# Mutating a nanobody against a putative Se/S carrier protein-like domain

The surface covered by this nanobody was made of a helix, neighboring strands and a few loops of the target, a putative Se/S carrier protein-like domain-containing protein from Bacillota. All structures and effects on binding described here came from computational prediction, not from experiments.

Target sequence: MGKPMIMVNSITYAMKGRDILFSHGIKSYVERTPRGNEIGGCGYSIYVPERTDEAEKILTDMGIKILGRAERDGIS

Starting nanobody: QVQLVESGGGLVQAGGSLRLSCVVSGSVFSESVMGWYRQAPGKQRELVAAIMGDGDTDYVDSVKGRFTISKDNAKKTVYLQMNSLKPEDTADYFCNLNRSKDPPLDVWGQGTQVTVSS

The predicted pose of the binder on its target:
Amino acid sequence: MGKPMIMVNSITYAMKGRDILFSHGIKSYVERTPRGNEIGGCGYSIYVPERTDEAEKILTDMGIKILGRAERDGIS
Amino acid sequence: QVQLVESGGGLVQAGGSLRLSCVVSGSVFSESVMGWYRQAPGKQRELVAAIMGDGDTDYVDSVKGRFTISKDNAKKTVYLQMNSLKPEDTADYFCNLNRSKDPPLDVWGQGTQVTVSS
């Protein structure tokens, strides 16, 4: 099972989500959602190497709309 | 190592234009996610614009239609063209490089000051 990524609507939402997570001590990175995992035209995700469930809750509480999760295709 | 060097800031009258440059040293430029951020005195640093490795761009609402992010892969440079500048755009502007591949990177430049006078 690949590491989960949090899918979002836009590049700026991905970057803002990353910044929010950083302020909570959670490292994260913006990536293009792997092909075959896109939902509703979304091509952007936040990769959270650790604490993905906690990160998702933080983002939701802070008003970032989350489209779902994708799997990182074994790419670092 | 990867370094980011911003330039192009300065003093400009409201309604004017500036172009910021961010030169990236190192081999990671073309696949990295890059962004321009700004920080006014006493405020939190905020995102302004972002560009994906494949060239897709996005902007925060406050700068849409006025600012354009672009890049030149051959020069390993990201630009921010700022038009119709307003006094509220006054800030230190920073570029950021983010890469999730091994090794992961999150690198910031030193900043370049933009001051917009009325």

Numbering runs sequentially along each chain, without an antibody scheme. The nanobody's framework and CDR2 lay against the target's helix (Ile11 to Asp19), CDR2 also reached the target's Arg32 and Tyr44, and CDR3 followed the strand around its Val30. Each mutant was built on the running best and compared with it. Mutated residues always belong to the nanobody.

Mutant 1. Glutamine went in place of Asp58, a CDR2 residue that hydrogen-bonded to the target's Ser10, Thr12 and nearby backbone. The mutation was predicted to impair binding, and the complex could not be modelled reliably. A short, negatively charged side chain probably suited the start of the helix, where backbone NH groups are exposed, better than a longer, neutral one.

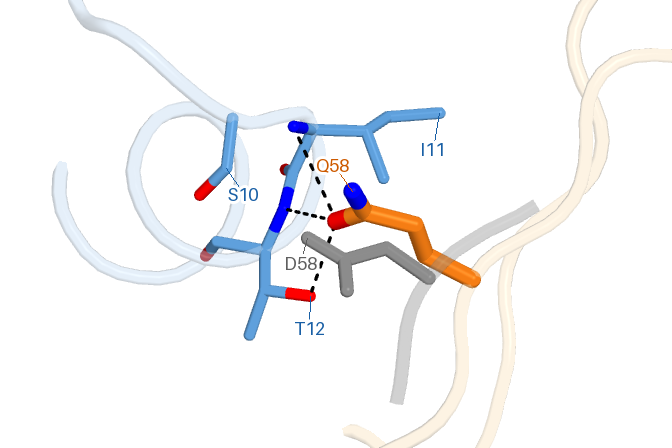
Glutamine (orange) in place of Asp58 (gray), with the target's Ser10, Ile11 and Thr12 (blue). Throughout, dashed lines are the polar contacts of just the one model drawn; the description keeps to bonds found in a majority of the models.

Mutant 2. This had threonine in place of Val33, lysine in place of Gly35 and serine in place of Lys101. Val33 in CDR1 packed against the target's Met15 and Val30, while the other two only grazed the target. The calculation strongly disfavored the set and gave no dependable structure. Adding polarity and charge beside a hydrophobic patch may have been costly.

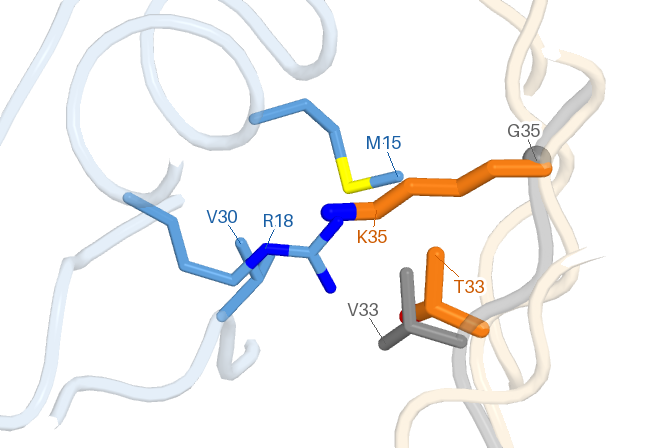
Threonine in place of Val33 and lysine in place of Gly35, near the target's Met15, Arg18 and Val30.

Mutant 3. Isoleucine in place of Val33 came with glycine in place of Ser100 and tyrosine in place of Asp102. In CDR3, Ser100 hydrogen-bonded to the target's Glu31 and Arg72, and Asp102 skimmed its Ser76. The combination was predicted to be deleterious. Tyr102 leaned on the target's Arg72, but Ile33 missed its Met15 and Gly100 formed no hydrogen bonds, losses that plausibly outweighed the gain.

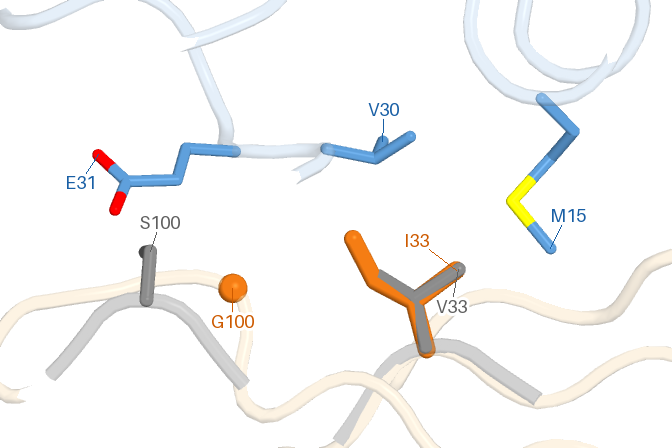
Glycine in place of Ser100 and isoleucine in place of Val33, with the target's Met15, Val30 and Glu31.

Mutant 4. The mutations were tyrosine in place of Asp54, tyrosine in place of Thr57 and isoleucine in place of Leu105. Asp54 formed a salt bridge with the target's Arg32; the others were peripheral. Together they were predicted to be neutral, and the running best stood. Tyr54 found no lasting partner, so the bridge was either dispensable or offset by new packing elsewhere against the target's Ile11 and Lys16.

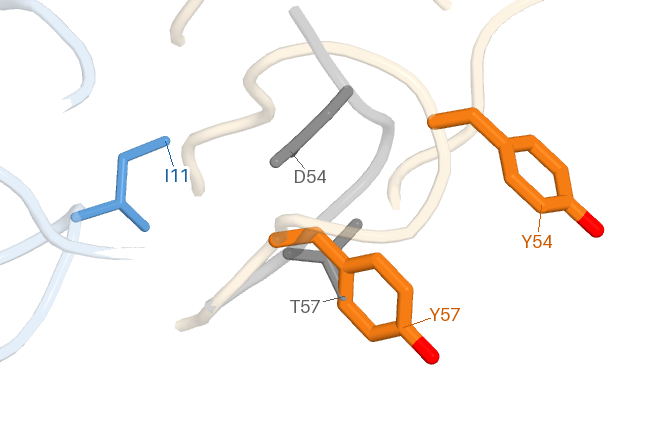
Tyrosines in place of Asp54 and Thr57, with the target's Ile11.

Mutant 5. Tyrosine was put in place of Gly35, which only brushed the target's Met15. This was predicted to improve binding and became the running best. The ring packed against the target's Arg18, and the nanobody's Asn98 gained a hydrogen bond to the backbone of the target's Ser28. Aromatic rings pair well with arginine, which may have compensated for the packing that Val33 and Tyr37 of the nanobody lost with the target's Met15.

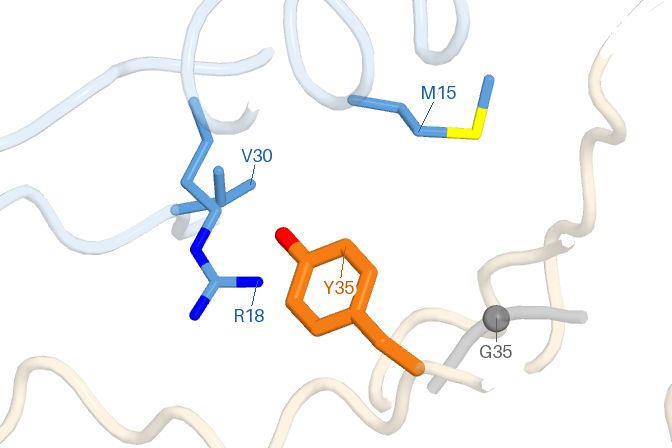
Tyrosine in place of Gly35, with the target's Met15, Arg18 and Val30.

Mutant 6. CDR3 received alanine in place of Ser100, which hydrogen-bonded to the target's Glu31, and tyrosine in place of Pro104, which rested on its Tyr29. The calculation disfavored the pair. Tyr104 additionally reached the target's Tyr47 and Arg72, but the Glu31 bond vanished, as did salt bridges from the nanobody's Asp102. Losing the hydroxyl or the proline's rigidity could have been responsible.

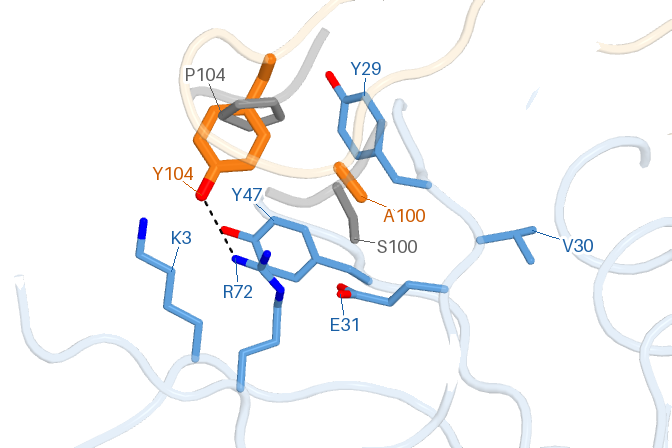
Alanine in place of Ser100 and tyrosine in place of Pro104, near the target's Tyr29, Glu31, Tyr47 and Arg72.

Mutant 7. Leucine was tested in place of Val33, which now packed only against the target's Val30. It was predicted to impair binding. Leucine kept that contact, but the nanobody's Met52 lost its own hold on the same residue, suggesting that the extra bulk crowded a neighbor.

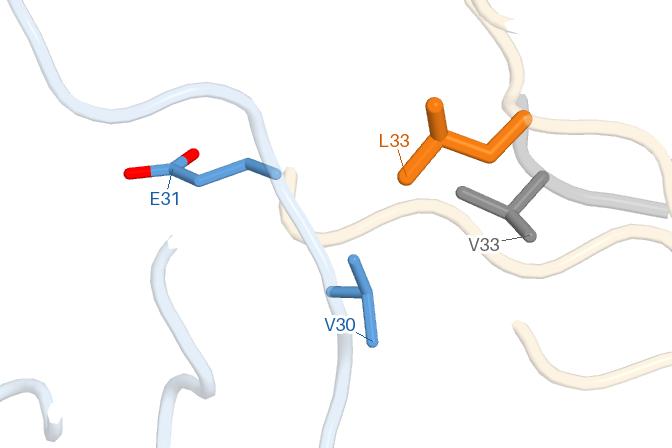
Leucine in place of Val33, beside the target's Val30 and Glu31.

Mutant 8. Tryptophan went in place of Asn98, a CDR3 residue that hydrogen-bonded to the backbone of the target's Ser28 and Val30. The effect was predicted to be severely deleterious, and no trustworthy complex emerged. The large ring probably could neither fit against the strand nor reproduce the amide's bonds.

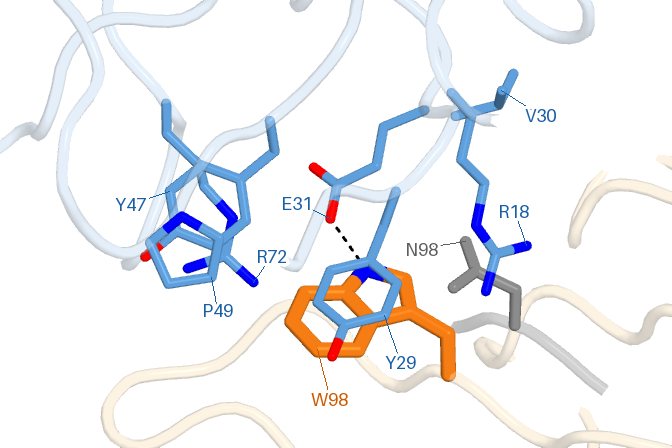
Tryptophan in place of Asn98, with the target's Arg18, Tyr29, Val30 and Glu31.

Mutant 9. Arginine in place of Val33 was paired with tryptophan in place of Lys101. The valine lay on the target's Val30, and the lysine hardly met its Arg72. Binding was predicted to be greatly impaired, with the pose uncertain. Since even leucine had been disfavored at position 33, the long, charged arginine was the likelier cause.

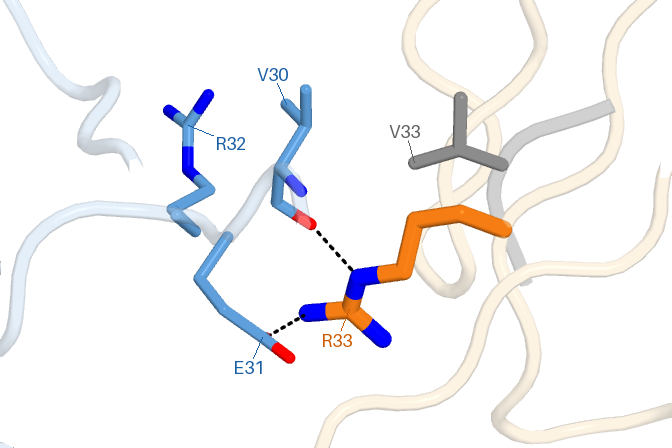
Arginine in place of Val33, with the target's Val30, Glu31 and Arg32.

Mutant 10. Methionine was put in place of Asp56, a CDR2 residue hydrogen-bonded to the target's Tyr44. This was predicted to be neutral and was not kept. Methionine made only glancing contacts, but the nanobody's Asp54 took over the hydrogen bond, apparently covering the loss.

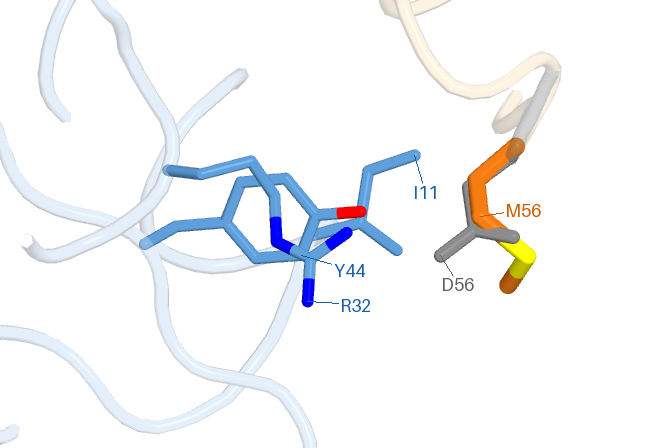
Methionine in place of Asp56, with the target's Ile11, Arg32 and Tyr44.

Mutant 11. Arginine in place of Asp56 and valine in place of Asn98 changed the partners of the target's Tyr44 and strand backbone, respectively. The calculation heavily disfavored them and could not place the nanobody with confidence. Valine's side chain cannot hydrogen-bond, and arginine may have been repelled by the target's Arg32.

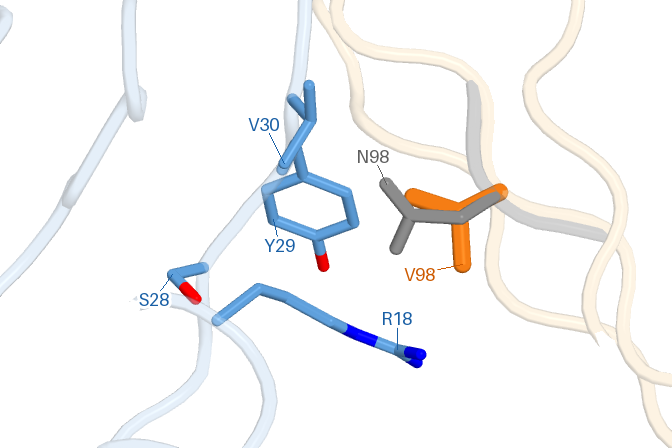
Valine in place of Asn98, with the target's Arg18, Ser28, Tyr29 and Val30.

Mutant 12. This carried histidine in place of Tyr59, phenylalanine in place of Asp102 and tyrosine in place of Asp106. Tyr59 was marginal, whereas Asp102 formed salt bridges with the target's Lys3 and Arg72, and Asp106 with its Arg18. The set was predicted to be highly deleterious and yielded no reliable structure. Removing both CDR3 acids may have weakened attraction to this basic surface.

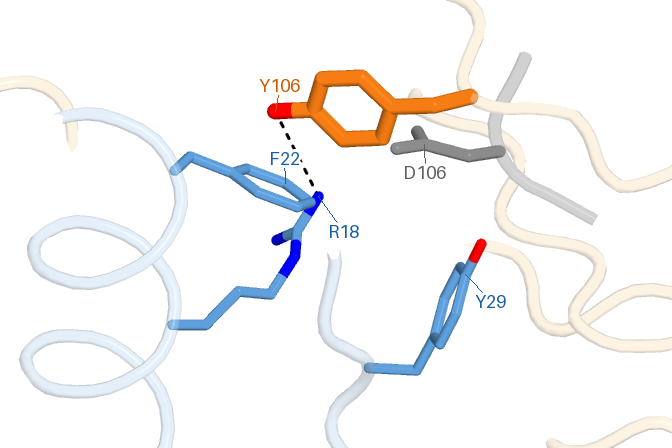
Tyrosine in place of Asp106, with the target's Arg18, Phe22 and Tyr29.

Mutant 13. Proline went in place of Asp58, which hydrogen-bonded to the target's Thr12, and asparagine in place of the salt-bridging Asp102. They were predicted to impair binding sharply, leaving the pose unresolved. Proline could not supply that hydrogen bond and may have distorted the backbone, though its effect was not isolated.

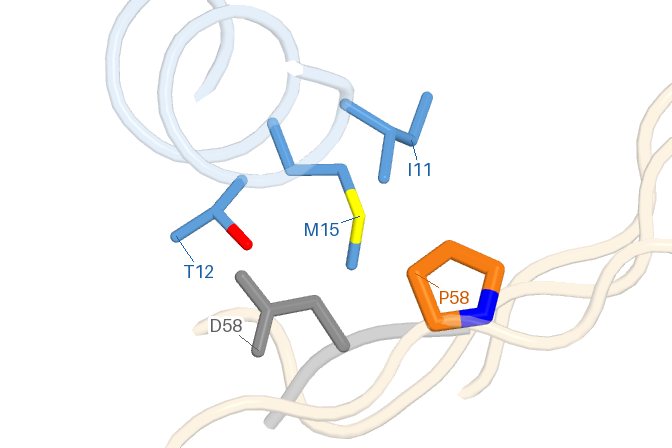
Proline in place of Asp58, with the target's Ile11, Thr12 and Met15.

Mutant 14. Glutamine in place of Tyr35 accompanied phenylalanine in place of Met52 and aspartate in place of Asn98. Tyr35 lay on the target's Arg18, Met52 nestled among its Ile11, Val30 and Tyr44, and Asn98 bonded to its strand. The calculation strongly disfavored this mutant and produced no credible pose. Any mutation could have contributed; aspartate, for instance, cannot donate hydrogen bonds to backbone carbonyls.

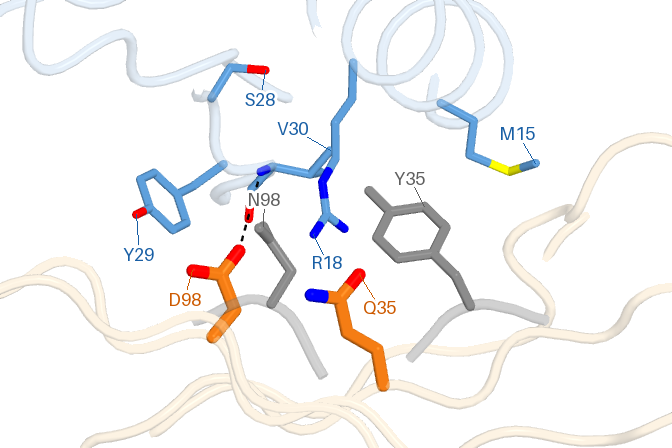
Aspartate in place of Asn98 and glutamine in place of Tyr35, near the target's Met15, Arg18, Ser28 and Val30.

Mutant 15. The mutations were alanine in place of Ser32, which had no steady contact, glutamine in place of the strand-binding Asn98, and proline in place of the salt-bridging Asp102. They were predicted to be beneficial, and all three joined the running best. Gln98 kept the bond to the target's Ser28 backbone and added one to its Arg18, although the nanobody's Asp102 and Asp106 salt bridges disappeared. The longer amide may have helped, or proline may have stiffened CDR3.

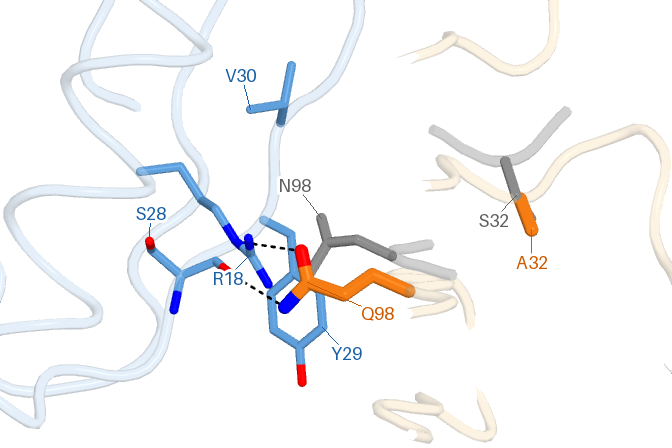
Glutamine in place of Asn98 and alanine in place of Ser32, with the target's Arg18, Ser28, Tyr29 and Val30.

Mutant 16. Threonine in place of Pro102 and arginine in place of Leu105 altered residues that merely grazed the target's Ile75 and Tyr29, respectively. The pair was predicted to impair binding. Contacts hardly changed and did not explain the result; a looser CDR3 was one possibility.

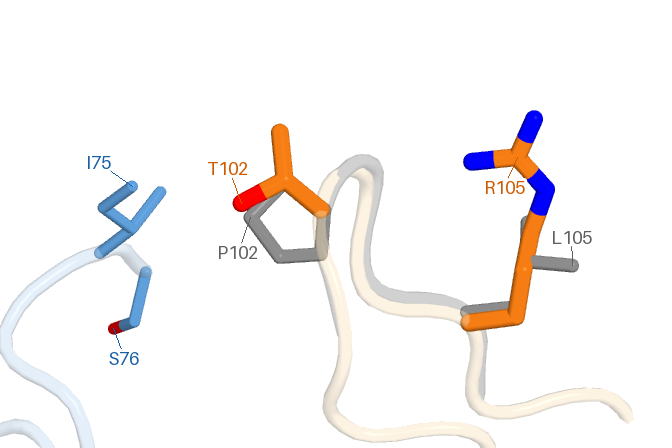
Threonine in place of Pro102 and arginine in place of Leu105, with the target's Ile75 and Ser76.

Mutant 17. Methionine was tried in place of Tyr35, which packed against the target's Arg18. It was predicted to be strongly deleterious. Methionine touched both Met15 and Arg18 of the target, while the nanobody's framework lost packing against the target's Phe22 and Asp19. These shifts did not clearly account for so large an effect.

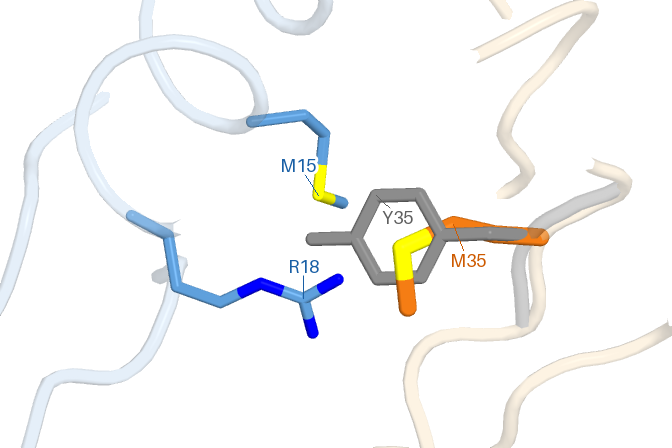
Methionine in place of Tyr35, with the target's Met15 and Arg18.

Mutant 18. Glycine returned in place of Tyr35, the partner of the target's Arg18, alongside phenylalanine in place of Thr57, which skirted its Ile11. The calculation favored the pair, making it the running best. Neither new residue touched much, but the nanobody's Val33, Tyr37 and Leu47 regained packing against the target's Val30, Met15 and Thr12, respectively. Tyrosine had been favored earlier, so either the best choice at position 35 depended on the intervening mutations or Phe57 helped indirectly.

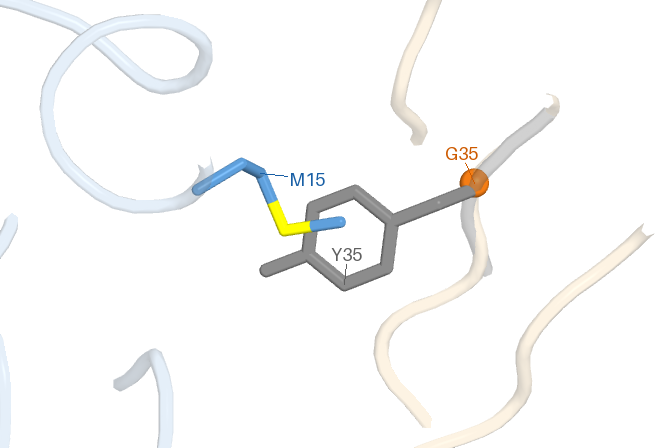
Glycine in place of Tyr35, beside the target's Met15.

Mutant 19. This combined serine in place of Asp58, arginine in place of Asn96 and threonine in place of Ser100. The old residues hydrogen-bonded to the target's Thr12, Arg18 and Glu31, respectively. Binding was predicted to be greatly impaired, and no convincing pose was found. Disturbing several polar anchors while setting a positive charge beside the target's Arg18 was probably too much.

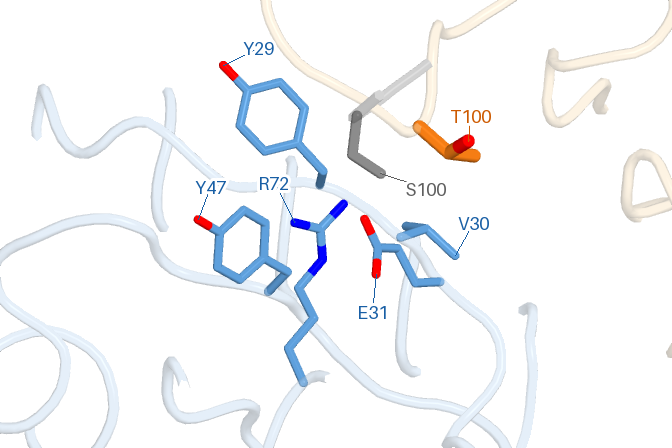
Threonine in place of Ser100, with the target's Tyr29, Glu31, Tyr47 and Arg72.

The best design overall was mutant 18, with a confidently modelled interface and predicted binding far better than the start's. It retained alanine in place of Ser32, phenylalanine in place of Thr57, glutamine in place of Asn98 and proline in place of Asp102.

Final nanobody: QVQLVESGGGLVQAGGSLRLSCVVSGSVFSEAVMGWYRQAPGKQRELVAAIMGDGDFDYVDSVKGRFTISKDNAKKTVYLQMNSLKPEDTADYFCNLQRSKPPPLDVWGQGTQVTVSS

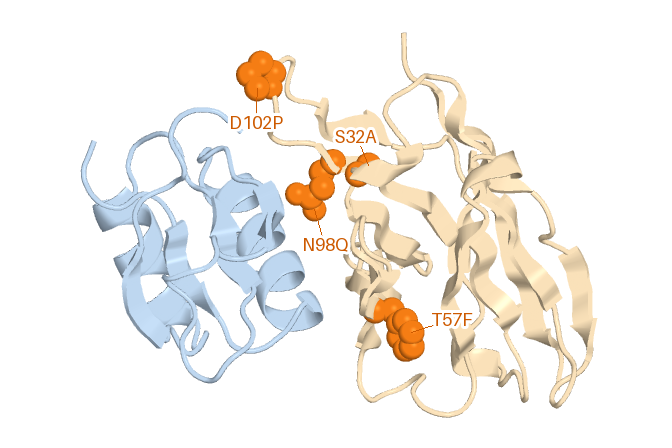
The final complex, with the target in pale blue, the nanobody in pale orange and side chains differing from the start as orange spheres.

Against this target, the predictions favored a close-fitting hydrophobic center. The nanobody's Tyr37, Leu47 and Ala50 covered the target's Met15, a compact Val33 met its Val30, and Met52 lay among its Ile11, Val30 and Tyr44. Position 35 accommodated glycine or tyrosine, depending on context.

Around that center, the predictions favored well-placed polar groups: Asp58 at the start of the target's helix, an amide at position 98 against its strand backbone, and Ser100 at its Glu31. The nanobody's Tyr37, Asn96 and Asp106 engaged the target's Arg18. Asp54 and Asp56 paired with the target's Arg32, though each was replaced in a mutant predicted to be neutral.

The clearest things to avoid were extra bulk at position 33, methionine at 35, a longer neutral side chain at 58 and a large ring at 98. Positive charges at 33, 35, 56 or 96 also accompanied large predicted losses, although always alongside other mutations.